# Refining a minibinder against a putative pterin-4-alpha-carbinolamine dehydratase

The target is a putative pterin-4-alpha-carbinolamine dehydratase from unclassified Cyanobacteriota.

Target sequence: MADPSTPTAPMTPMTPMSREAVASALEALPDWQLDTSQGADALTRTTTFATFLTAIAFVNALAHAAERQDHHPDIAIRYHRVTLRYWTHRAKGVTALDFKGAQEAEGLIDAFQKRGLQPPE

Starting minibinder: SLPTLPEALARFESLAMRMPGVINWNLTIKGNELTARGYREGDDPDGEPALVQRIRYRFRRRR

Computed backbone of the complex, before any changes:
């Protein structure tokens, strides 16, 4: 195994994690679920915010984080309810990038639910 | 030139603030598109909310 802090990215298509590996890793993310219903497996979480404007502020913060990570989730907002789906298109399933995204989203969800209307800066 | 996702969201927010009578927004960000549907209370007491606004923006990723 090469240096674990320096990922090596081959030119071949990425391989998705098995459902068993996803289930094991999801033990660290109890508010997230494996969604197998949409053709490709995905990590999903649905949560609510106090208002539509708070939900949008959260999604703005998440969009900036996704730009830095070069990895975007699918996002659905229904009024103040937000559903996130992390999956890797090239892998047609879940990879470590999706878990990293979900962990980042966890921090943002907590900040916007516990401290109200302003993202931490 | 196409906006980034944050820029597309800002455009949506600006428009949404100007839409009187919309009680609910459904917004989907998938692939390279942001779509939004705005709904108002329907006229039929048993009916579905009425779709009154549709918005679609394409956006670019960094790569």
């Amino acid at each position: 195994m090469a240096d674990p802090s320096t990922p090596t990215a081959p030119m071949t298509p990425m391989t998705p994690m098995s459902r068993e590996a996803v289930a094991s890793a999801l033990e660290a993310l109890p508010d997230w679920q494996l969604d197998t219903s949409q053709g490709a497996d995905a990590l999903t979480r649905t949560t609510t915010f106090a208002t539509f404007l708070t939900a949008i502020a959260f999604v703005n913060a998440l969009a900036h984080a996704a730009e830095r990570q070069d990895h975007h989730p699918d996002i659905a907002i229904r009024y103040h309810r937000v559903t996130l789906r992390y999956w890797t298109h090239r892998a047609k399933g879940v990879t470590a990038l999706d878990f990293k995204g979900a962990q980042e989203a966890e921090g943002l969800i907590d900040a916007f639910q516990k401290r109200g209307l302003q993202p931490p800066e | 030139s196409l906006p980034t996702l944050p820029e597309a969201l800002a455009r949506f927010e600006s428009l949404a603030m100007r839409m009187p009578g919309v009680i609910n927004w459904n917004l989907t960000i998938k692939g390279n598109e942001l779509t939004a549907r705005g709904y108002r209370e329907g006229d039929d007491p048993d009916g579905e909310p009425a779709l009154v606004q549709r918005i679609r923006y394409r956006f670019r990723r960094r790569r």

Every structure here, and every gain, loss or lack of change, is estimated by computation rather than measured.

## Step 1: P6A

With P6A, in the binder's first helix, predicted affinity falls. Proline rests against target Ala63, His64 and Glu67, whereas alanine only grazes target Asn60 and His64. Binder Glu13 also loses its hydrogen bond to Asn60. A lone methyl group is probably too small to engage this stretch of target helix, and the starting design remains the current lead.

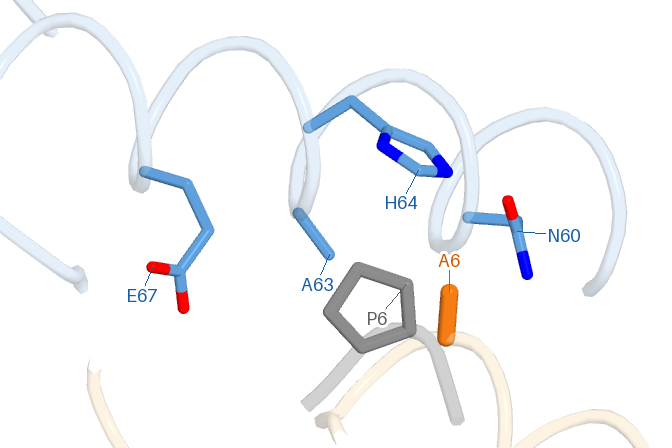
P6A beside target Asn60, Ala63, His64 and Glu67, with the old side chain gray, the new one orange and target residues blue. Here and below, any dashes link polar atoms that lie close in one sampled model; the text follows the consensus of the predictions, so the two can differ.

## Step 2: I29A

I29A, in the binder's first strand, lowers predicted affinity. The backbone hydrogen bond to target Ile75 survives, but the side chain no longer nestles against that residue. Strand pairing apparently needs the support of hydrophobic packing here, so Ile29 stays.

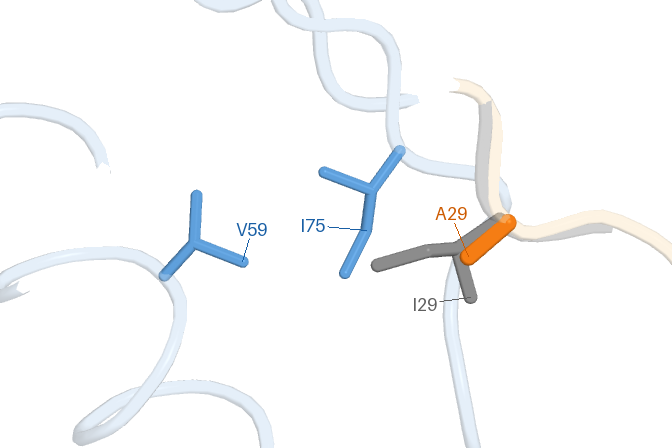
I29A near target Val59 and Ile75.

## Step 3: N24R

Predicted affinity rises with N24R, earlier in the same strand. Both asparagine and arginine lie against target Tyr79, and binder Leu27 gains contact with target Phe52. Arginine's flat, positively charged tip can interact favorably with an aromatic ring, which may explain the gain. N24R joins the current lead.

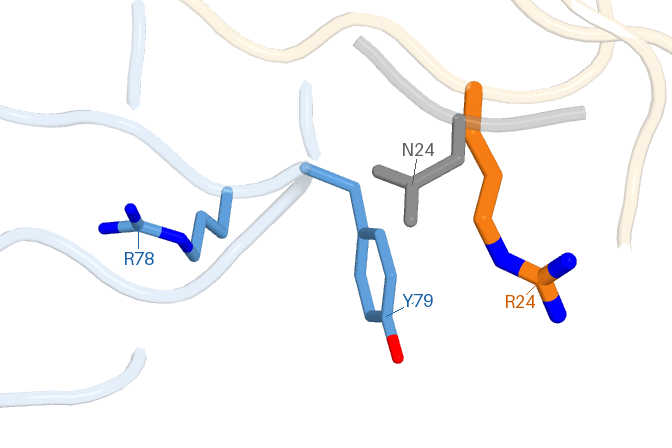
N24R beside target Arg78 and Tyr79.

## Step 4: L27V

The strand change L27V leaves predicted affinity about level. Valine keeps the backbone hydrogen bond and packing with target Ile77 but no longer reaches target Phe52, while binder Phe12 picks up target Ile56. A smaller hydrophobic residue seems tolerable, but the current lead keeps leucine.

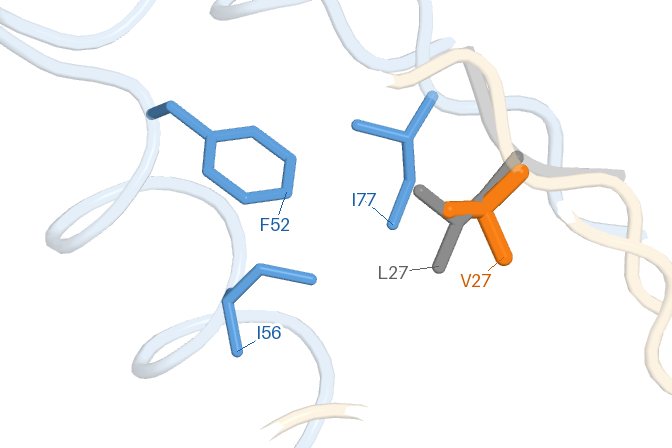
L27V among target Phe52, Ile56 and Ile77.

## Step 5: R60P

When R60P enters the binder's tail loop, predicted affinity falls. Arginine only brushes target Glu67, and proline makes no lasting contact. However, neighboring binder Arg61 loses its contact with target His72, suggesting that proline's rigid backbone repositions the tail. The change is dropped.

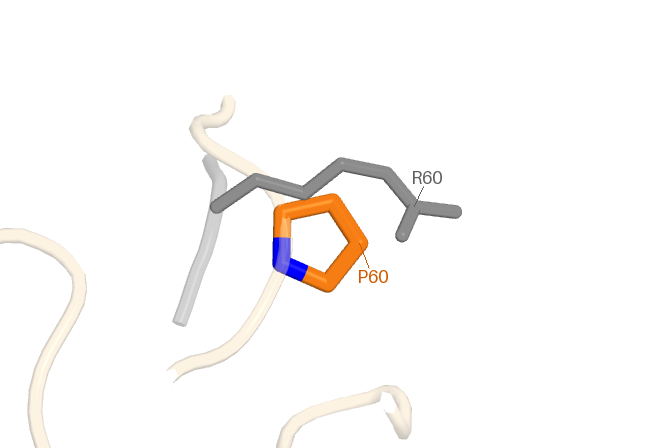
R60P, with no target residue close enough to draw.

## Step 6: F12K

F12K, in the first helix, makes predicted affinity fall sharply. Phenylalanine leans on target Phe52, while lysine finds no stable partner. The binder shifts, pulling its Pro6 off target Ala63 and Glu67 and its Leu9 off target Val59. The aromatic contact may help seat the whole helix, and Phe12 is retained.

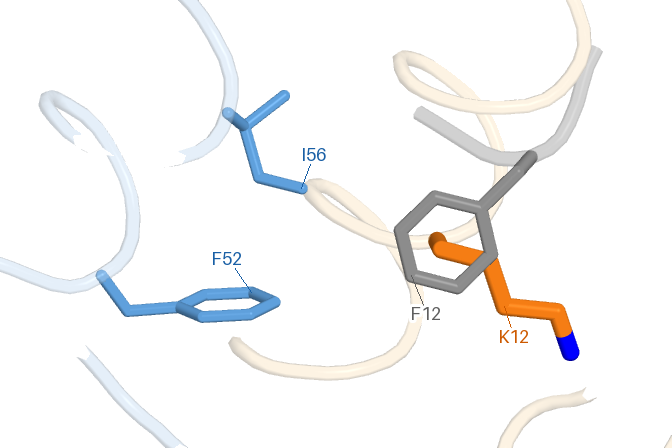
F12K near target Phe52 and Ile56.

## Step 7: R24L and I29V

Pairing the strand changes R24L and I29V brings a fall in predicted affinity. Leucine still touches target Tyr79, and valine preserves the packing and backbone bond with target Ile75, but binder Leu27 loses target Phe52. The missing charge, the shorter side chain at position 29 or both could be responsible. Neither change is kept.

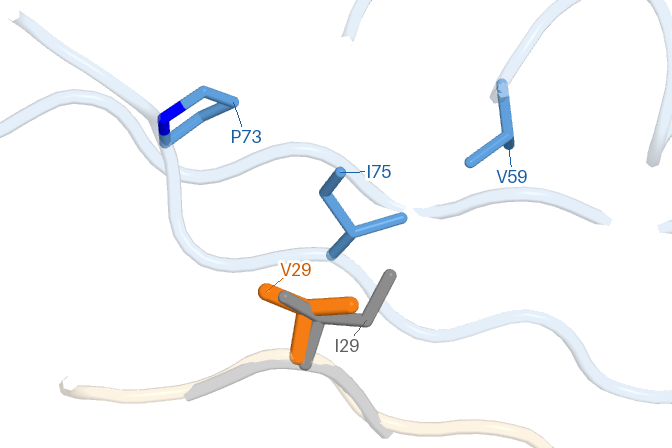
I29V near target Val59, Pro73 and Ile75.

## Step 8: L27N

Predicted affinity falls steeply with L27N. Like valine, asparagine maintains the backbone bond and packing with target Ile77 and gives up target Phe52, so contacts alone do not explain the much larger penalty. The likely cost is burying a polar amide among hydrophobic side chains, where it cannot replace its hydrogen bonds to water. Leu27 stays.

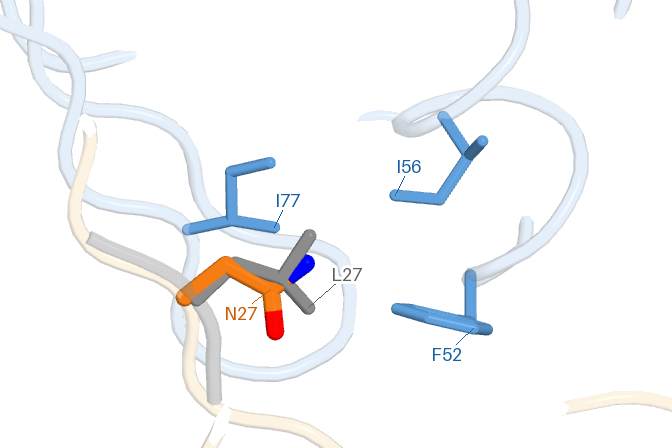
L27N among target Phe52, Ile56 and Ile77.

## Step 9: L9F and R62Y

L9F in the helix comes with R62Y in the tail, and predicted affinity falls. Phenylalanine adds target Ile56 and Ile77 to leucine's partners, Val59 and Asn60. Tyrosine trades arginine's salt bridge to target Glu67 for contact with target Asp70. Binder Glu13 also loses its hydrogen bond to Asn60, and binder Leu27 leaves target Phe52. Crowding or the lost salt bridge may outweigh the added packing, and both changes are discarded.

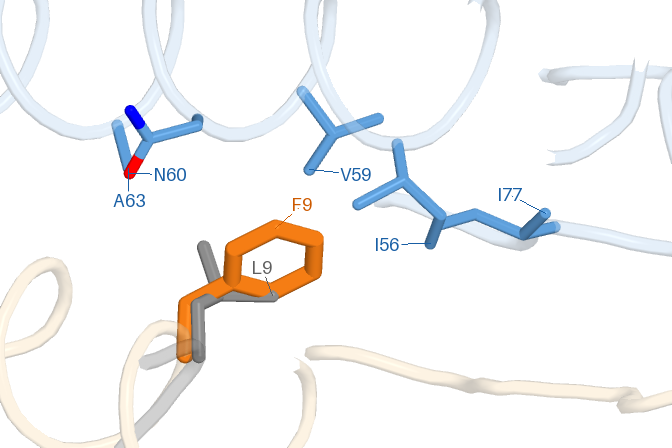
L9F with target Ile56, Val59, Asn60 and Ile77.

## Step 10: L5E

Near the start of the helix, L5E reduces predicted affinity. Glutamate retains leucine's contact with target Ala63 and adds a hydrogen bond to target His72, while binder Leu27 loses target Phe52. The new bond may not repay the cost of partly burying a charge. The current lead keeps Leu5.

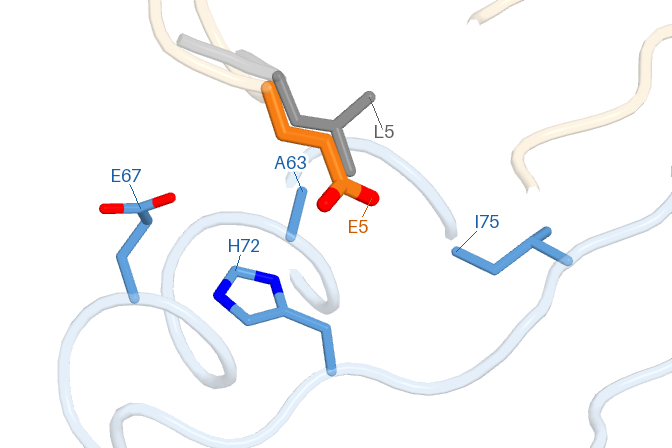
L5E near target Ala63, Glu67 and His72.

## Step 11: R24M

With R24M, predicted affinity falls. Methionine still lies along target Tyr79, although binder Leu27 loses target Phe52 and binder Phe12 gains target Ile56. That same exchange accompanies the neutral L27V, so the likelier cause is the loss of arginine's charged tip. Length alone appears insufficient, and Arg24 remains.

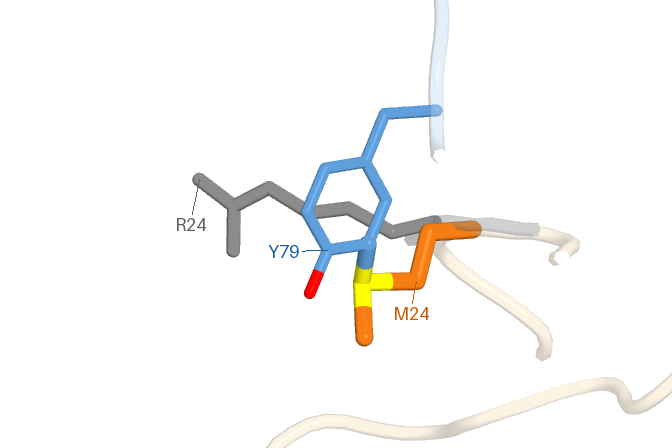
R24M beside target Tyr79.

## Step 12: I29Q

I29Q produces a large fall in predicted affinity. Isoleucine provides packing and backbone pairing with target Ile75, but the glutamine variant cannot be placed reliably on the target, leaving its contacts unknown. A polar side chain plausibly suits this hydrophobic spot poorly. The change is set aside.

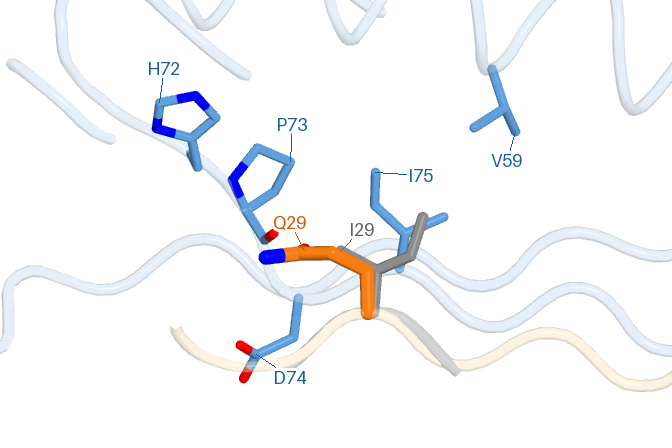
I29Q with target Val59, Pro73 and Ile75.

## Step 13: E13Q and N26D

Together, E13Q in the helix and N26D in the strand raise predicted affinity. Glutamine preserves glutamate's contact with target Ile56 and hydrogen bond to target Asn60. Aspartate stays against target Arg78 and adds a hydrogen bond to the backbone of target Tyr79. That bond and a negative charge beside Arg78 offer a plausible explanation, though neither change is tested alone. Both enter the current lead.

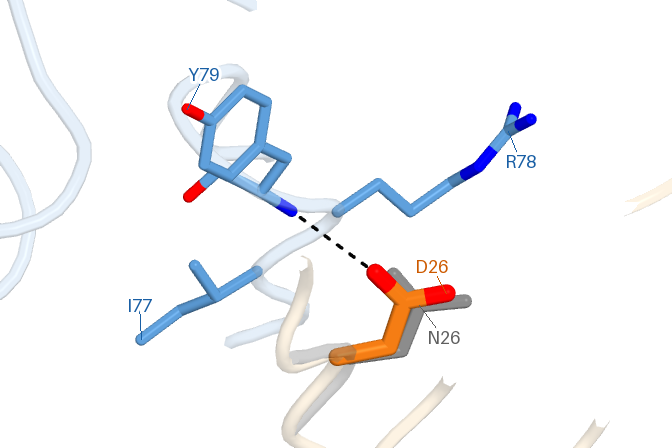
N26D beside target Ile77, Arg78 and Tyr79.

## Step 14: R24K and I29T

After R24K and I29T, predicted affinity falls a long way. Lysine keeps the positive charge and the contact with target Tyr79. Threonine retains strand pairing with target Ile75 but replaces side-chain packing with a hydrogen bond to its backbone, and binder Lys30 loses target Asp74. Lost hydrophobic packing would fit the earlier results at position 29, although lysine may contribute. Neither is carried forward.

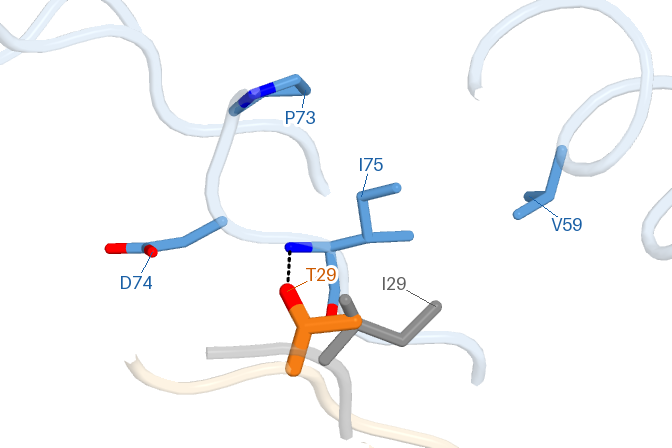
I29T near target Val59, Asp74 and Ile75.

## Step 15: F12L and I29F

Predicted affinity falls heavily when F12L is combined with I29F. The original residues meet target Phe52 and Ile75, respectively, but the variant has no dependable modelled placement. Removing a ring from the helix, forcing one into the strand or both may spoil the fit. The current lead is unchanged.

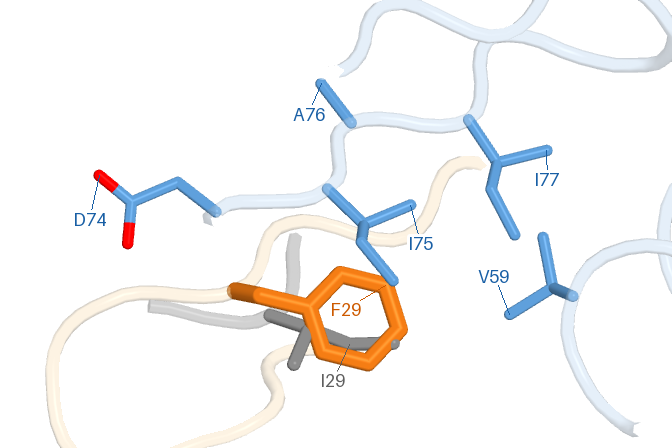
I29F laid onto the earlier design's pose, near target Val59, Ile75 and Ile77.

## Step 16: I29P

For I29P, the fall in predicted affinity is large. No trustworthy bound arrangement emerges, so the explanation rests on chemistry. Proline lacks the backbone amide hydrogen used in strand pairing and tends to distort strands, which could disrupt the hydrogen bond and packing that isoleucine makes with target Ile75. Ile29 is retained.

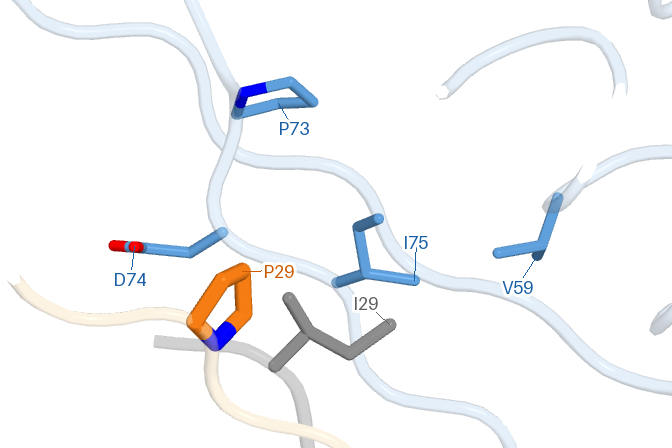
I29P with target Pro73, Asp74 and Ile75.

## Step 17: T28D

With the strand change T28D, predicted affinity rises. Threonine merely skims target Ile75, whereas aspartate forms a salt bridge with target Arg78. Binder Arg37, in the second strand, now also sits near Arg78, but the new attraction appears to outweigh any repulsion between them. T28D is carried forward.

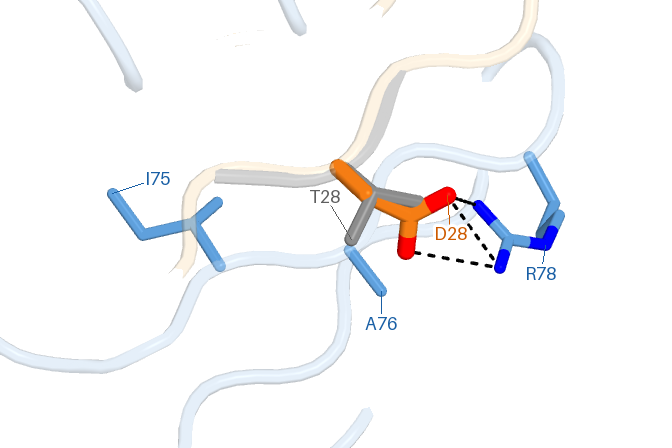
T28D near target Ile75, Ala76 and Arg78.

## Step 18: P6N

Predicted affinity holds roughly steady with P6N. Asparagine gives up proline's packing against target Ala63 and Glu67, but stays against target His64 and hydrogen-bonds to it and to target Asn60. These polar contacts, unavailable to alanine's side chain, seem to compensate. The current lead keeps Pro6.

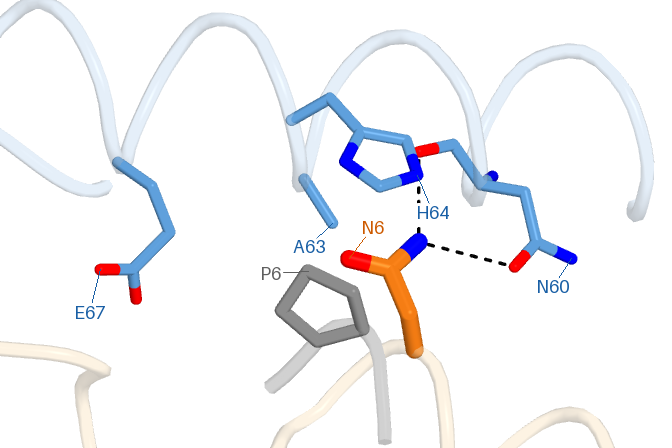
P6N beside target Asn60, Ala63, His64 and Glu67.

## The resulting design

The best design is the one from step 17. It carries E13Q, N24R, N26D and T28D, its predicted affinity is far above that of the start, and its interface is modelled with confidence.

Final sequence: SLPTLPEALARFQSLAMRMPGVIRWDLDIKGNELTARGYREGDDPDGEPALVQRIRYRFRRRR

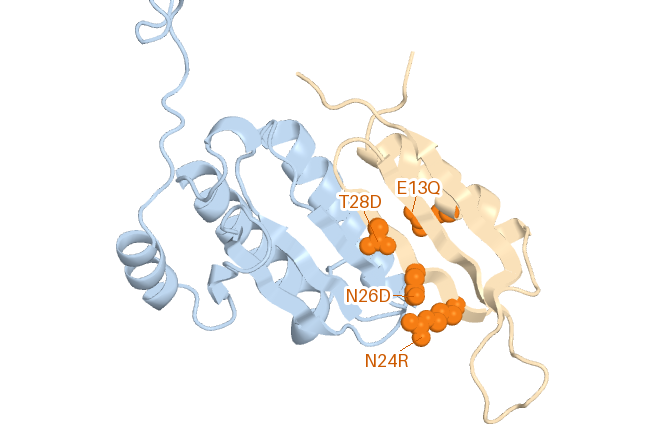
The final complex, with the target pale blue, the binder pale orange and side chains that differ from the start as orange spheres.

## What this target wants from a binder

The predictions favor a strand that pairs with the backbone of target Ile75, Ile77 and Tyr79, alongside a helix covering the target's helical face from Phe52 to Glu67. Hydrophobic binder residues appear to carry this interface: isoleucine at position 29 against target Ile75, leucine or valine at 27 against Ile77, and phenylalanine at 12 against Phe52. Binder Leu5 and Leu9 complete the surface, while position 6 accepts proline's packing or asparagine's hydrogen bonds.

The predicted gains come from polar positions around that core. Arginine at binder position 24 suits target Tyr79, and aspartate at 28 complements target Arg78. Aspartate at 26 is favored in combination with glutamine at 13.

The predictions argue against polar or charged residues at binder positions 5, 12, 27 and 29, alanine at 6 or 29, and proline at 29 or 60. They favor preserving the hydrophobic fit and strand pairing, then matching the chemistry of the target residues alongside them.